Student: The target is a DUF2188 domain-containing protein, possibly just one domain of it: MSIRSLAKNLPADPDKAGWVLGWGVLRDRYPWHFVDVFADQTTARAEAQRRGAGYVVEFGSHRLGSDEFVCGVTPPEG
The starting binder is an antibody Fv: VH: EVQLQQSGADLVKPGASVKLSCTASGFSVTIVHMHWVKQRPEQGLEWIGRINAKLGRIKYDPKFQGKATITTDTSSNTAYLQLSSLTSEDTAVYYCASIDEDTGDFMAYWGQGTSVTVSS VL: DIQMTQSPASLSASVGETVTITCRASGNVRNWLAWYQQKQGKSPQLLVYSASNLADGVPSRFSGSGSGTQYSLKINSLQPEDFGSYYCQHALSSPDTFGGGTKLEIK

Predicted complex (target, then binder):
Amino acid sequence: MSIRSLAKNLPADPDKAGWVLGWGVLRDRYPWHFVDVFADQTTARAEAQRRGAGYVVEFGSHRLGSDEFVCGVTPPEG
Amino acid sequence: EVQLQQSGADLVKPGASVKLSCTASGFSVTIVHMHWVKQRPEQGLEWIGRINAKLGRIKYDPKFQGKATITTDTSSNTAYLQLSSLTSEDTAVYYCASIDEDTGDFMAYWGQGTSVTVSS
Amino acid sequence: DIQMTQSPASLSASVGETVTITCRASGNVRNWLAWYQQKQGKSPQLLVYSASNLADGVPSRFSGSGSGTQYSLKINSLQPEDFGSYYCQHALSSPDTFGGGTKLEIK
């Protein structure tokens, strides 16, 4: 099963139809790479750590069925 | 051919703001990072920050947080550096720079620099 | 944040001499380190990337070395066009800080 199959359980992005909010794992350095999006920060951090240097965790918006992710969304507290 | 063309020199008063531009040709500013670097007269290089326009991700050196604002306009293939609340410490040459696919995360291409002079 | 300590701050040398400039990082930068050359009145230019790889067009008399927290730029058989300022920079994590620079002058 694709790890992205769980993205449908994430909250909808109120500003972008077909997008969901979550903790994205991505490469911050060239070449750019979006890995996946997670409901909780701890799981995302473990995945970024497993992938090594250049991978980071950002809260953002992900378009379902794609590899698109946009940073800069404020995560919910707690 | 890759080129970064920067805006012309500015003479500005303390307390004002300035917005510098850096127009890229030969690549899209959405590829990865565009960087901004400060160099005061007779001083070294200071990294200001970088923007990844595709991801909307911006990082600043803490020394420039609140002073500098980095943005892009993808339709004009241009990166911007806005400096606010100018003081004499902001008098410097400001460079934009970008990476090269072959060298990775390092500043392979540099603009010609924009001189900003803050005088009372 | 990782700080870069570059030495010496200035250096006088003659054409034909060999010089070494060093850069110490406050933490391991895992070879994510570059060297730049800046001639008076010009923009910086990339010389070395990833600690030891020469950028296109850079003469083989330049070499980068080091690992972990200690890195060096060596210039063999100095030429007149090599005088200017040199900077190291890490790119491991934000902020991507520069060393303080080394001004290389004709003796």
Where do they meet?

Tutor: Around the target loop carrying D28, R29, Y30 and W32, with L26, E58 and C71 nearby. Numbering runs sequentially along each chain, not by an antibody scheme. Every structure and outcome here is a computed prediction, and no affinity is measured.

Student: Does VL A91->Y confer improved recognition of the target?

Tutor: No; predicted recognition is unaffected, so the start remains the current lead. In CDR-L3, alanine hydrogen-bonds to target R29 through its backbone. The tyrosine variant cannot be placed reliably, so contacts cannot explain the tie.

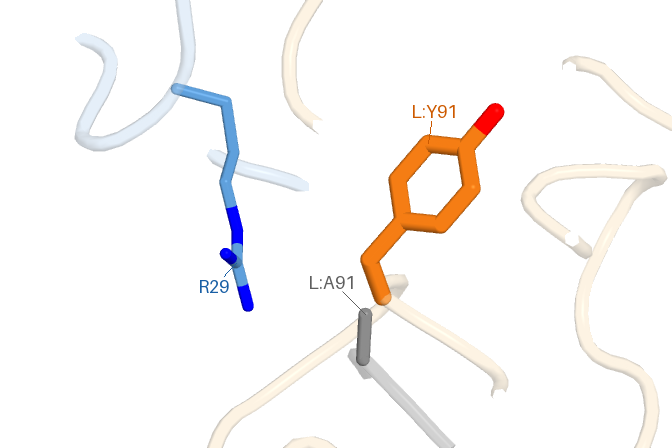
VL A91->Y near target R29, with the old side chain gray, the new one orange and the target blue. In every panel, a dashed line is a polar contact in that particular model; the text goes by what most predictions agree on, which may be fewer bonds.

Student: Claim: the VL W32->Y variant and the current lead bind about equally. True or false?

Tutor: True, as modelled. The CDR-L1 tryptophan rests against target R29, while tyrosine makes no consistent contact. That ring contact seems dispensable, and the lead stands.

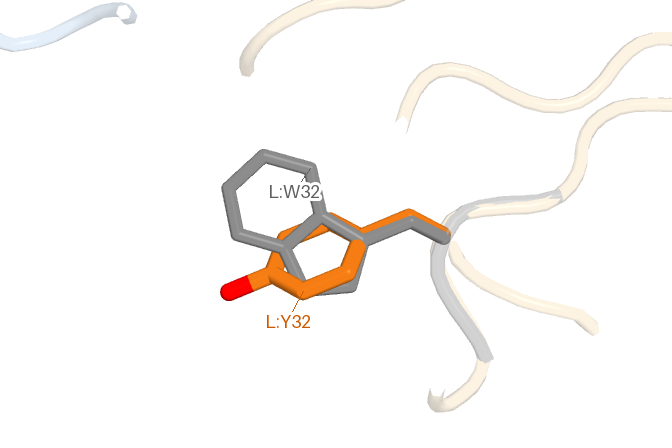
VL W32->Y, with the old binder laid onto the new pose and no target residue close enough to draw.

Student: Which direction does affinity move with VH K54->R plus G56->D?

Tutor: Nowhere, by prediction, so neither is kept. In CDR-H2, arginine lies against target W32 just as lysine does. Glycine grazes target C71, and aspartate only brushes V70 and C71. VL R30 gains contact with target A53, to no evident benefit.

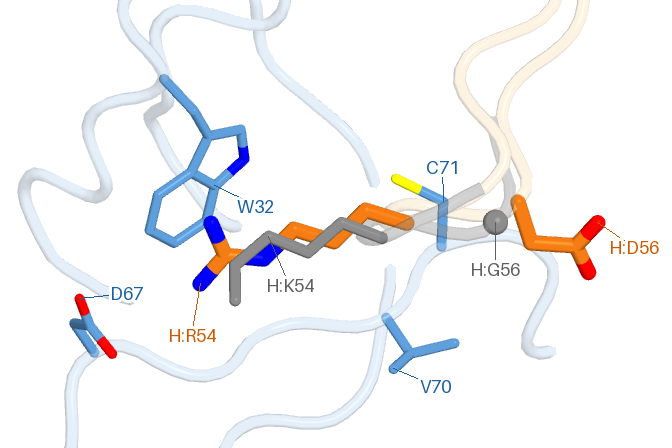
VH K54->R and G56->D with target W32, D67, V70 and C71.

Student: Does VH R50->P with N52->D improve recognition?

Tutor: No, predicted recognition worsens, and both are dropped. In CDR-H2, R50 forms a salt bridge with target D28, and N52 skims target W32. The variant has no dependable pose. Proline might distort the backbone, or aspartate repel D28, but their effects cannot be separated.

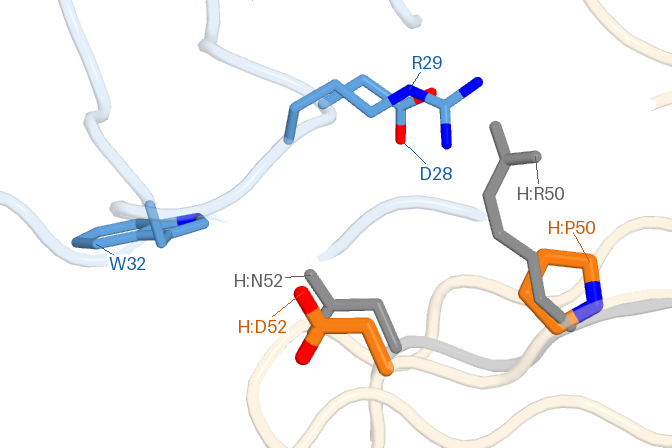
VH R50->P and N52->D, laid onto the earlier pose, with target D28, R29 and W32.

Student: Claim: VL S94->D binds about as well as the current lead. True or false?

Tutor: False; it is predicted to bind better and becomes the current lead. This CDR-L3 serine hardly reaches target R29, whereas aspartate forms a salt bridge with it. Since VL D96 already pairs with R29, the gain plausibly comes from surrounding that positive charge with carboxylates. VH H33 also shifts its hydrogen bond from target D28's backbone to its side chain.

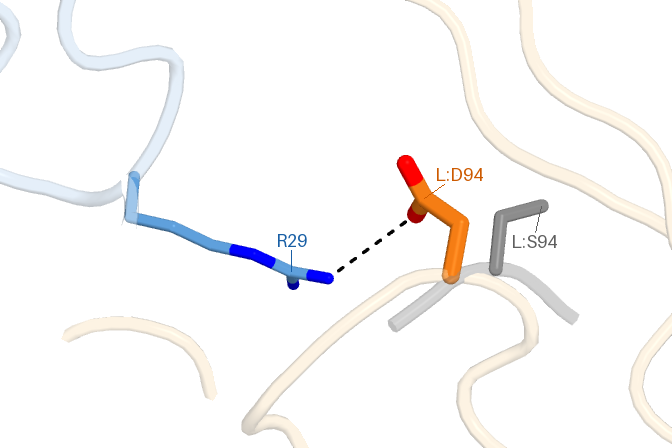
VL S94->D beside target R29.

Student: Which way does affinity move with VH R50->L?

Tutor: Predicted affinity stays put, as does the lead. Arginine bonds to target D28 but also sits near the like-charged R29. Leucine only grazes R29, so losing an attraction and a repulsion may cancel out. New contacts, from VH N52 to target D28 and from VL to target A53, may also compensate.

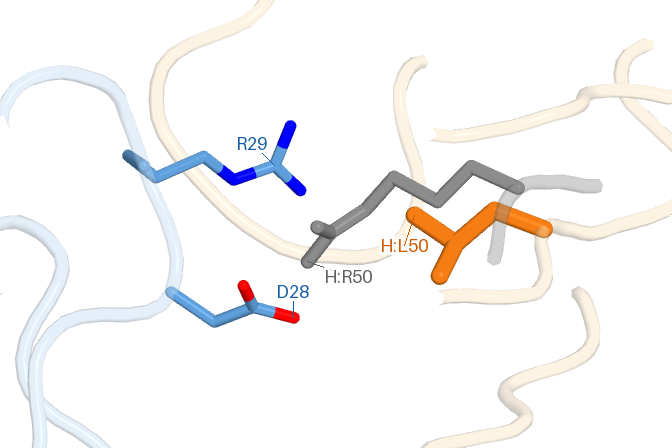
VH R50->L with target D28 and R29.

Student: Does VH G56->D with R57->S improve recognition?

Tutor: No, it worsens in the prediction, and the pair is discarded. In CDR-H2, R57 forms salt bridges with target D28 and E58 and lies against V56 and C71. Serine retains only the C71 contact, while D56 merely brushes target V70 to G72. The lost bridges are the likelier cause, since D56 appeared in an earlier tie, though neither mutation is isolated.

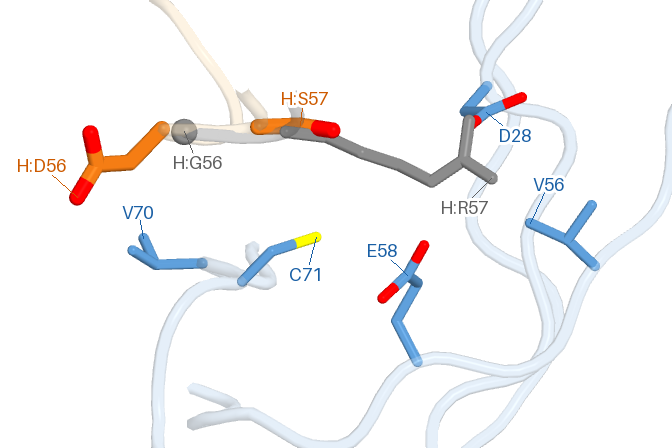
VH G56->D and R57->S with target D28, V56, E58, V70 and C71.

Student: True or false: VH H33->Y and the current lead bind about equally?

Tutor: False; the variant is predicted to bind worse and is set aside. The CDR-H1 histidine nestles against target D28 and hydrogen-bonds to it. Tyrosine does too, and also reaches R29 and Y30. However, VH N52 loses its hydrogen bond to D28, and VH L55 loses contact with target L26 and D28. The larger ring may displace its neighbours.

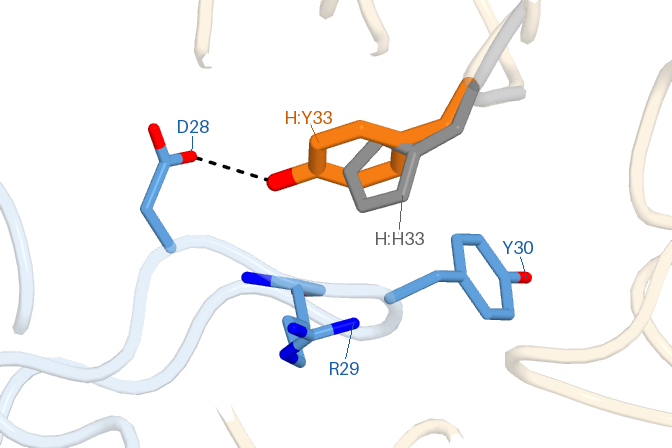
VH H33->Y with target D28, R29 and Y30, the old binder laid onto the new pose.

Student: Where does affinity go with VH E101->R?

Tutor: Nowhere, as computed, so the lead is unchanged. The CDR-H3 glutamate touches and hydrogen-bonds to target Y30, while arginine only touches it. VH R50 also loses its bonds to target D28. Neither the charge at 101 nor its hydrogen bond seems decisive.

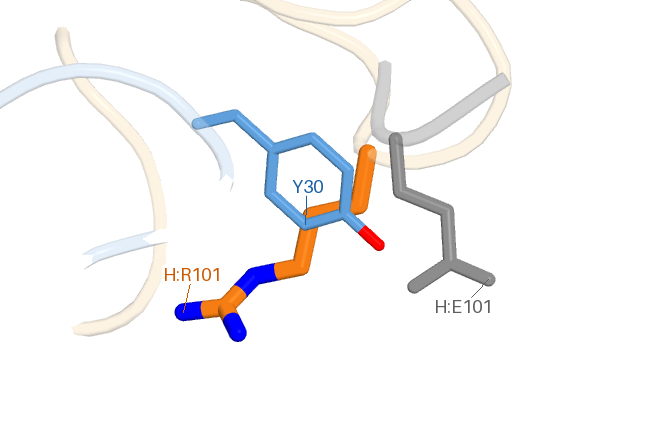
VH E101->R beside target Y30.

Student: Does VH N52->P improve recognition?

Tutor: No, modelled recognition worsens, so asparagine stays. In the current lead it hydrogen-bonds to target D28. Proline has no donor and makes no lasting contact, and VH H33 slips from D28's side chain toward its backbone and target W32. The loss probably reflects a loosened hold on D28.

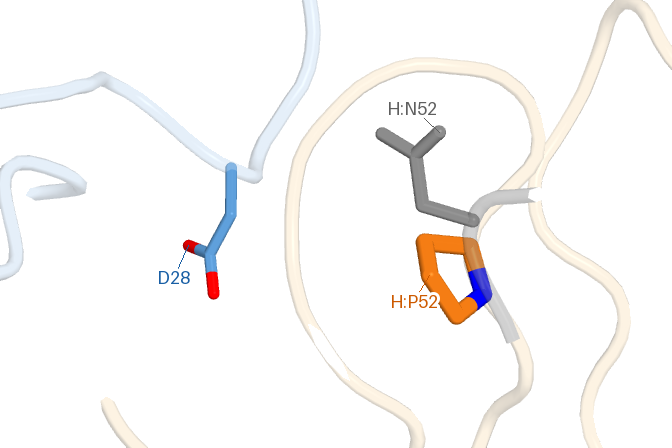
VH N52->P near target D28.

Student: Claim: VH G56->N binds about as well as the current lead. True or false?

Tutor: False; predicted binding is better, making this the current lead. Where glycine just grazes target C71, asparagine hydrogen-bonds to its backbone. An amide can donate to a backbone carbonyl and a carboxylate cannot, which may be why aspartate makes no such bond here.

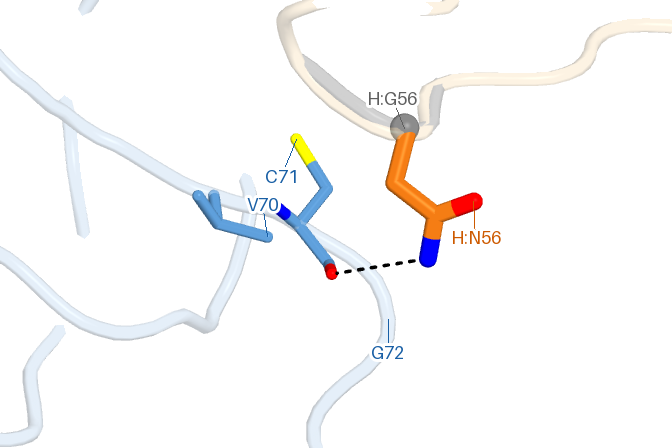
VH G56->N with target V70, C71 and G72.

Student: Which direction does affinity move with VH H33->D?

Tutor: Sharply downward in the prediction, so histidine stays. It hydrogen-bonds to target D28 and rests against D28 and W32, whereas aspartate scarcely reaches D28. The bonds from VH N52, K59 and D105 to target D28, E58 and Y30, respectively, also vanish. An acid facing an acid probably unsettles the whole site.

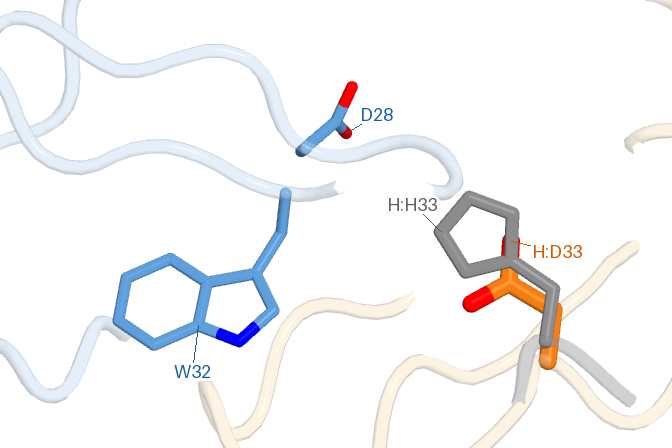
VH H33->D with target D28 and W32.

Student: Does VH L55->M with R57->T improve recognition?

Tutor: No, predicted recognition worsens, and neither is adopted. In CDR-H2, methionine keeps leucine's backbone hydrogen bond with target C71 but leans on L26 and W32 instead of D28. Threonine hydrogen-bonds to D28, yet lacks arginine's salt bridges to D28 and E58. That again suggests R57 matters, though methionine may share the blame.

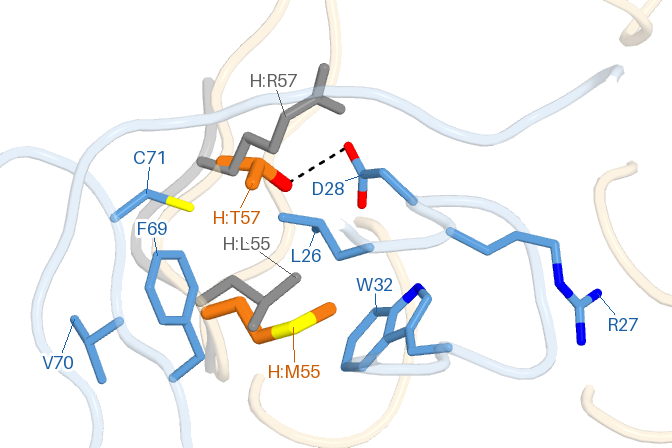
VH L55->M and R57->T with target L26, R27, D28, W32 and F69 to C71.

Student: True or false: VH I31->V with VL D94->Y binds about as well as the current lead?

Tutor: False; it is predicted to bind far worse and is not kept. In CDR-H1, isoleucine skims target W32 and valine skims Y30. VL Y94 lies against target D28 and R29 but gives up the salt bridge, and VH H33 loses its hold on D28. Position 94 is the likelier culprit, given aspartate's earlier benefit.

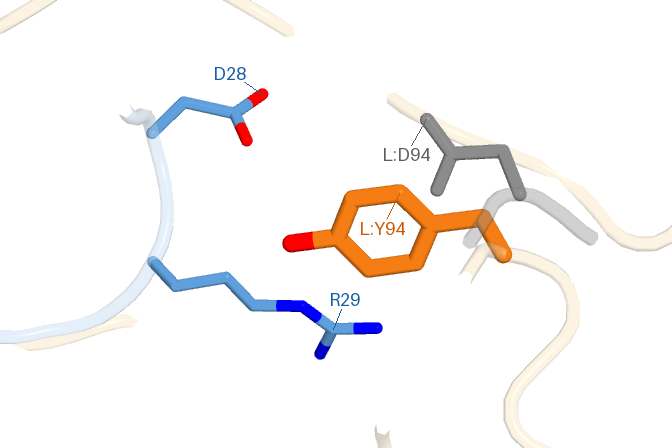
VL D94->Y with target D28 and R29.

Student: Which way does affinity move with VH L55->Y?

Tutor: Steeply downward, as modelled, so leucine stays. Tyrosine touches target W32 and hydrogen-bonds to D67, but forfeits leucine's contact with D28 and its backbone bond to C71. VH H33 and N52 lose their bonds to D28 too. The bulky ring seems to push the loop out of place.

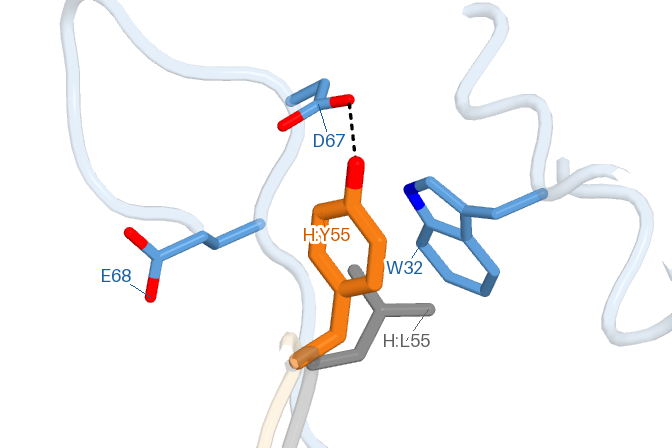
VH L55->Y with target W32, D67 and E68, the old binder laid onto the new pose.

Student: Does VH V32->Y with N56->I improve recognition?

Tutor: No, predicted recognition is much worse, and the lead holds. In CDR-H1, valine grazes target W32, while tyrosine settles against Y30. Isoleucine touches target V70 but cannot make asparagine's hydrogen bond to C71. That loss probably contributes, although the bulkier residue at 32 may too.

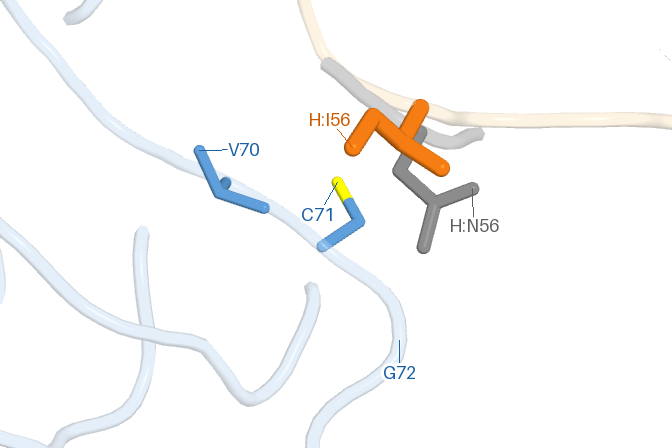
VH N56->I with target V70, C71 and G72.

Student: Claim: VH I31->D with G104->R binds about as well as the current lead. True or false?

Tutor: False; it is predicted to bind better and takes the lead. Aspartate, like isoleucine, only skims target W32. In CDR-H3, glycine hardly reaches target Y30, but arginine lies against it, as suits a flat cation beside an aromatic ring. VH E101 leaves Y30, while VH L55 and I99 gain contact with target F69 and W32, respectively. R104 offers the clearer explanation, but neither mutation is tested alone.

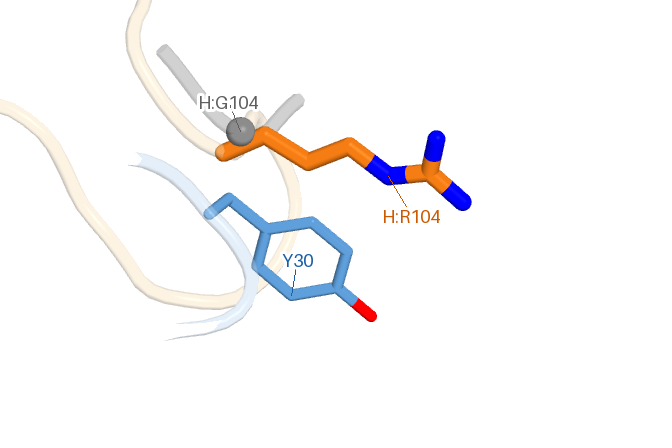
VH G104->R beside target Y30.

Student: Which design is best overall?

Tutor: This one, carrying VL S94->D and VH I31->D, G56->N and G104->R: VH: EVQLQQSGADLVKPGASVKLSCTASGFSVTDVHMHWVKQRPEQGLEWIGRINAKLNRIKYDPKFQGKATITTDTSSNTAYLQLSSLTSEDTAVYYCASIDEDTRDFMAYWGQGTSVTVSS VL: DIQMTQSPASLSASVGETVTITCRASGNVRNWLAWYQQKQGKSPQLLVYSASNLADGVPSRFSGSGSGTQYSLKINSLQPEDFGSYYCQHALSDPDTFGGGTKLEIK
It is predicted to bind far better than the start, with moderate confidence in the modelled interface.

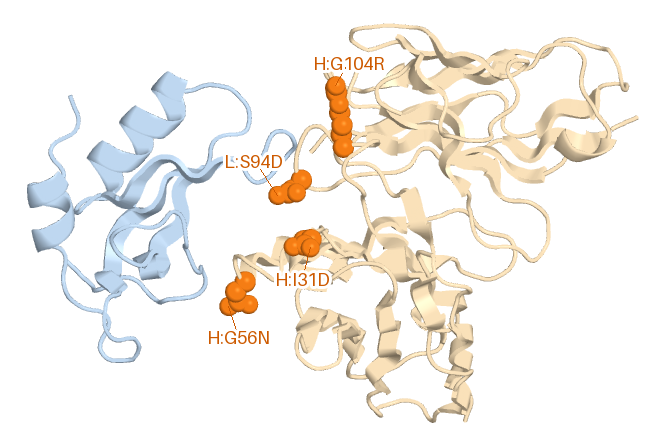
The whole final complex, with the target pale blue, the binder pale orange and side chains that differ from the start as orange spheres.

Student: What does this target want from a binder?

Tutor: The predictions favor compact hydrogen-bond donors around target D28, namely VH H33 and N52, and a long cation, VH R57, spanning target D28 and E58. They favor acids at VL 94 and 96 for target R29. Along target C71, they favor leucine at VH 55 with its backbone bond, and an amide at VH 56. Arginine at VH 104 appears to suit target Y30, though that evidence is shared with VH D31.

The predictions disfavor an acid at VH 33, tyrosine at VH 33 or 55, and proline at VH 52. Less certainly, they disfavor shortening VH R57 or replacing VL D94 or VH N56 with bulky hydrophobic residues. Extra contacts tend not to pay when they disturb the bonds around target D28.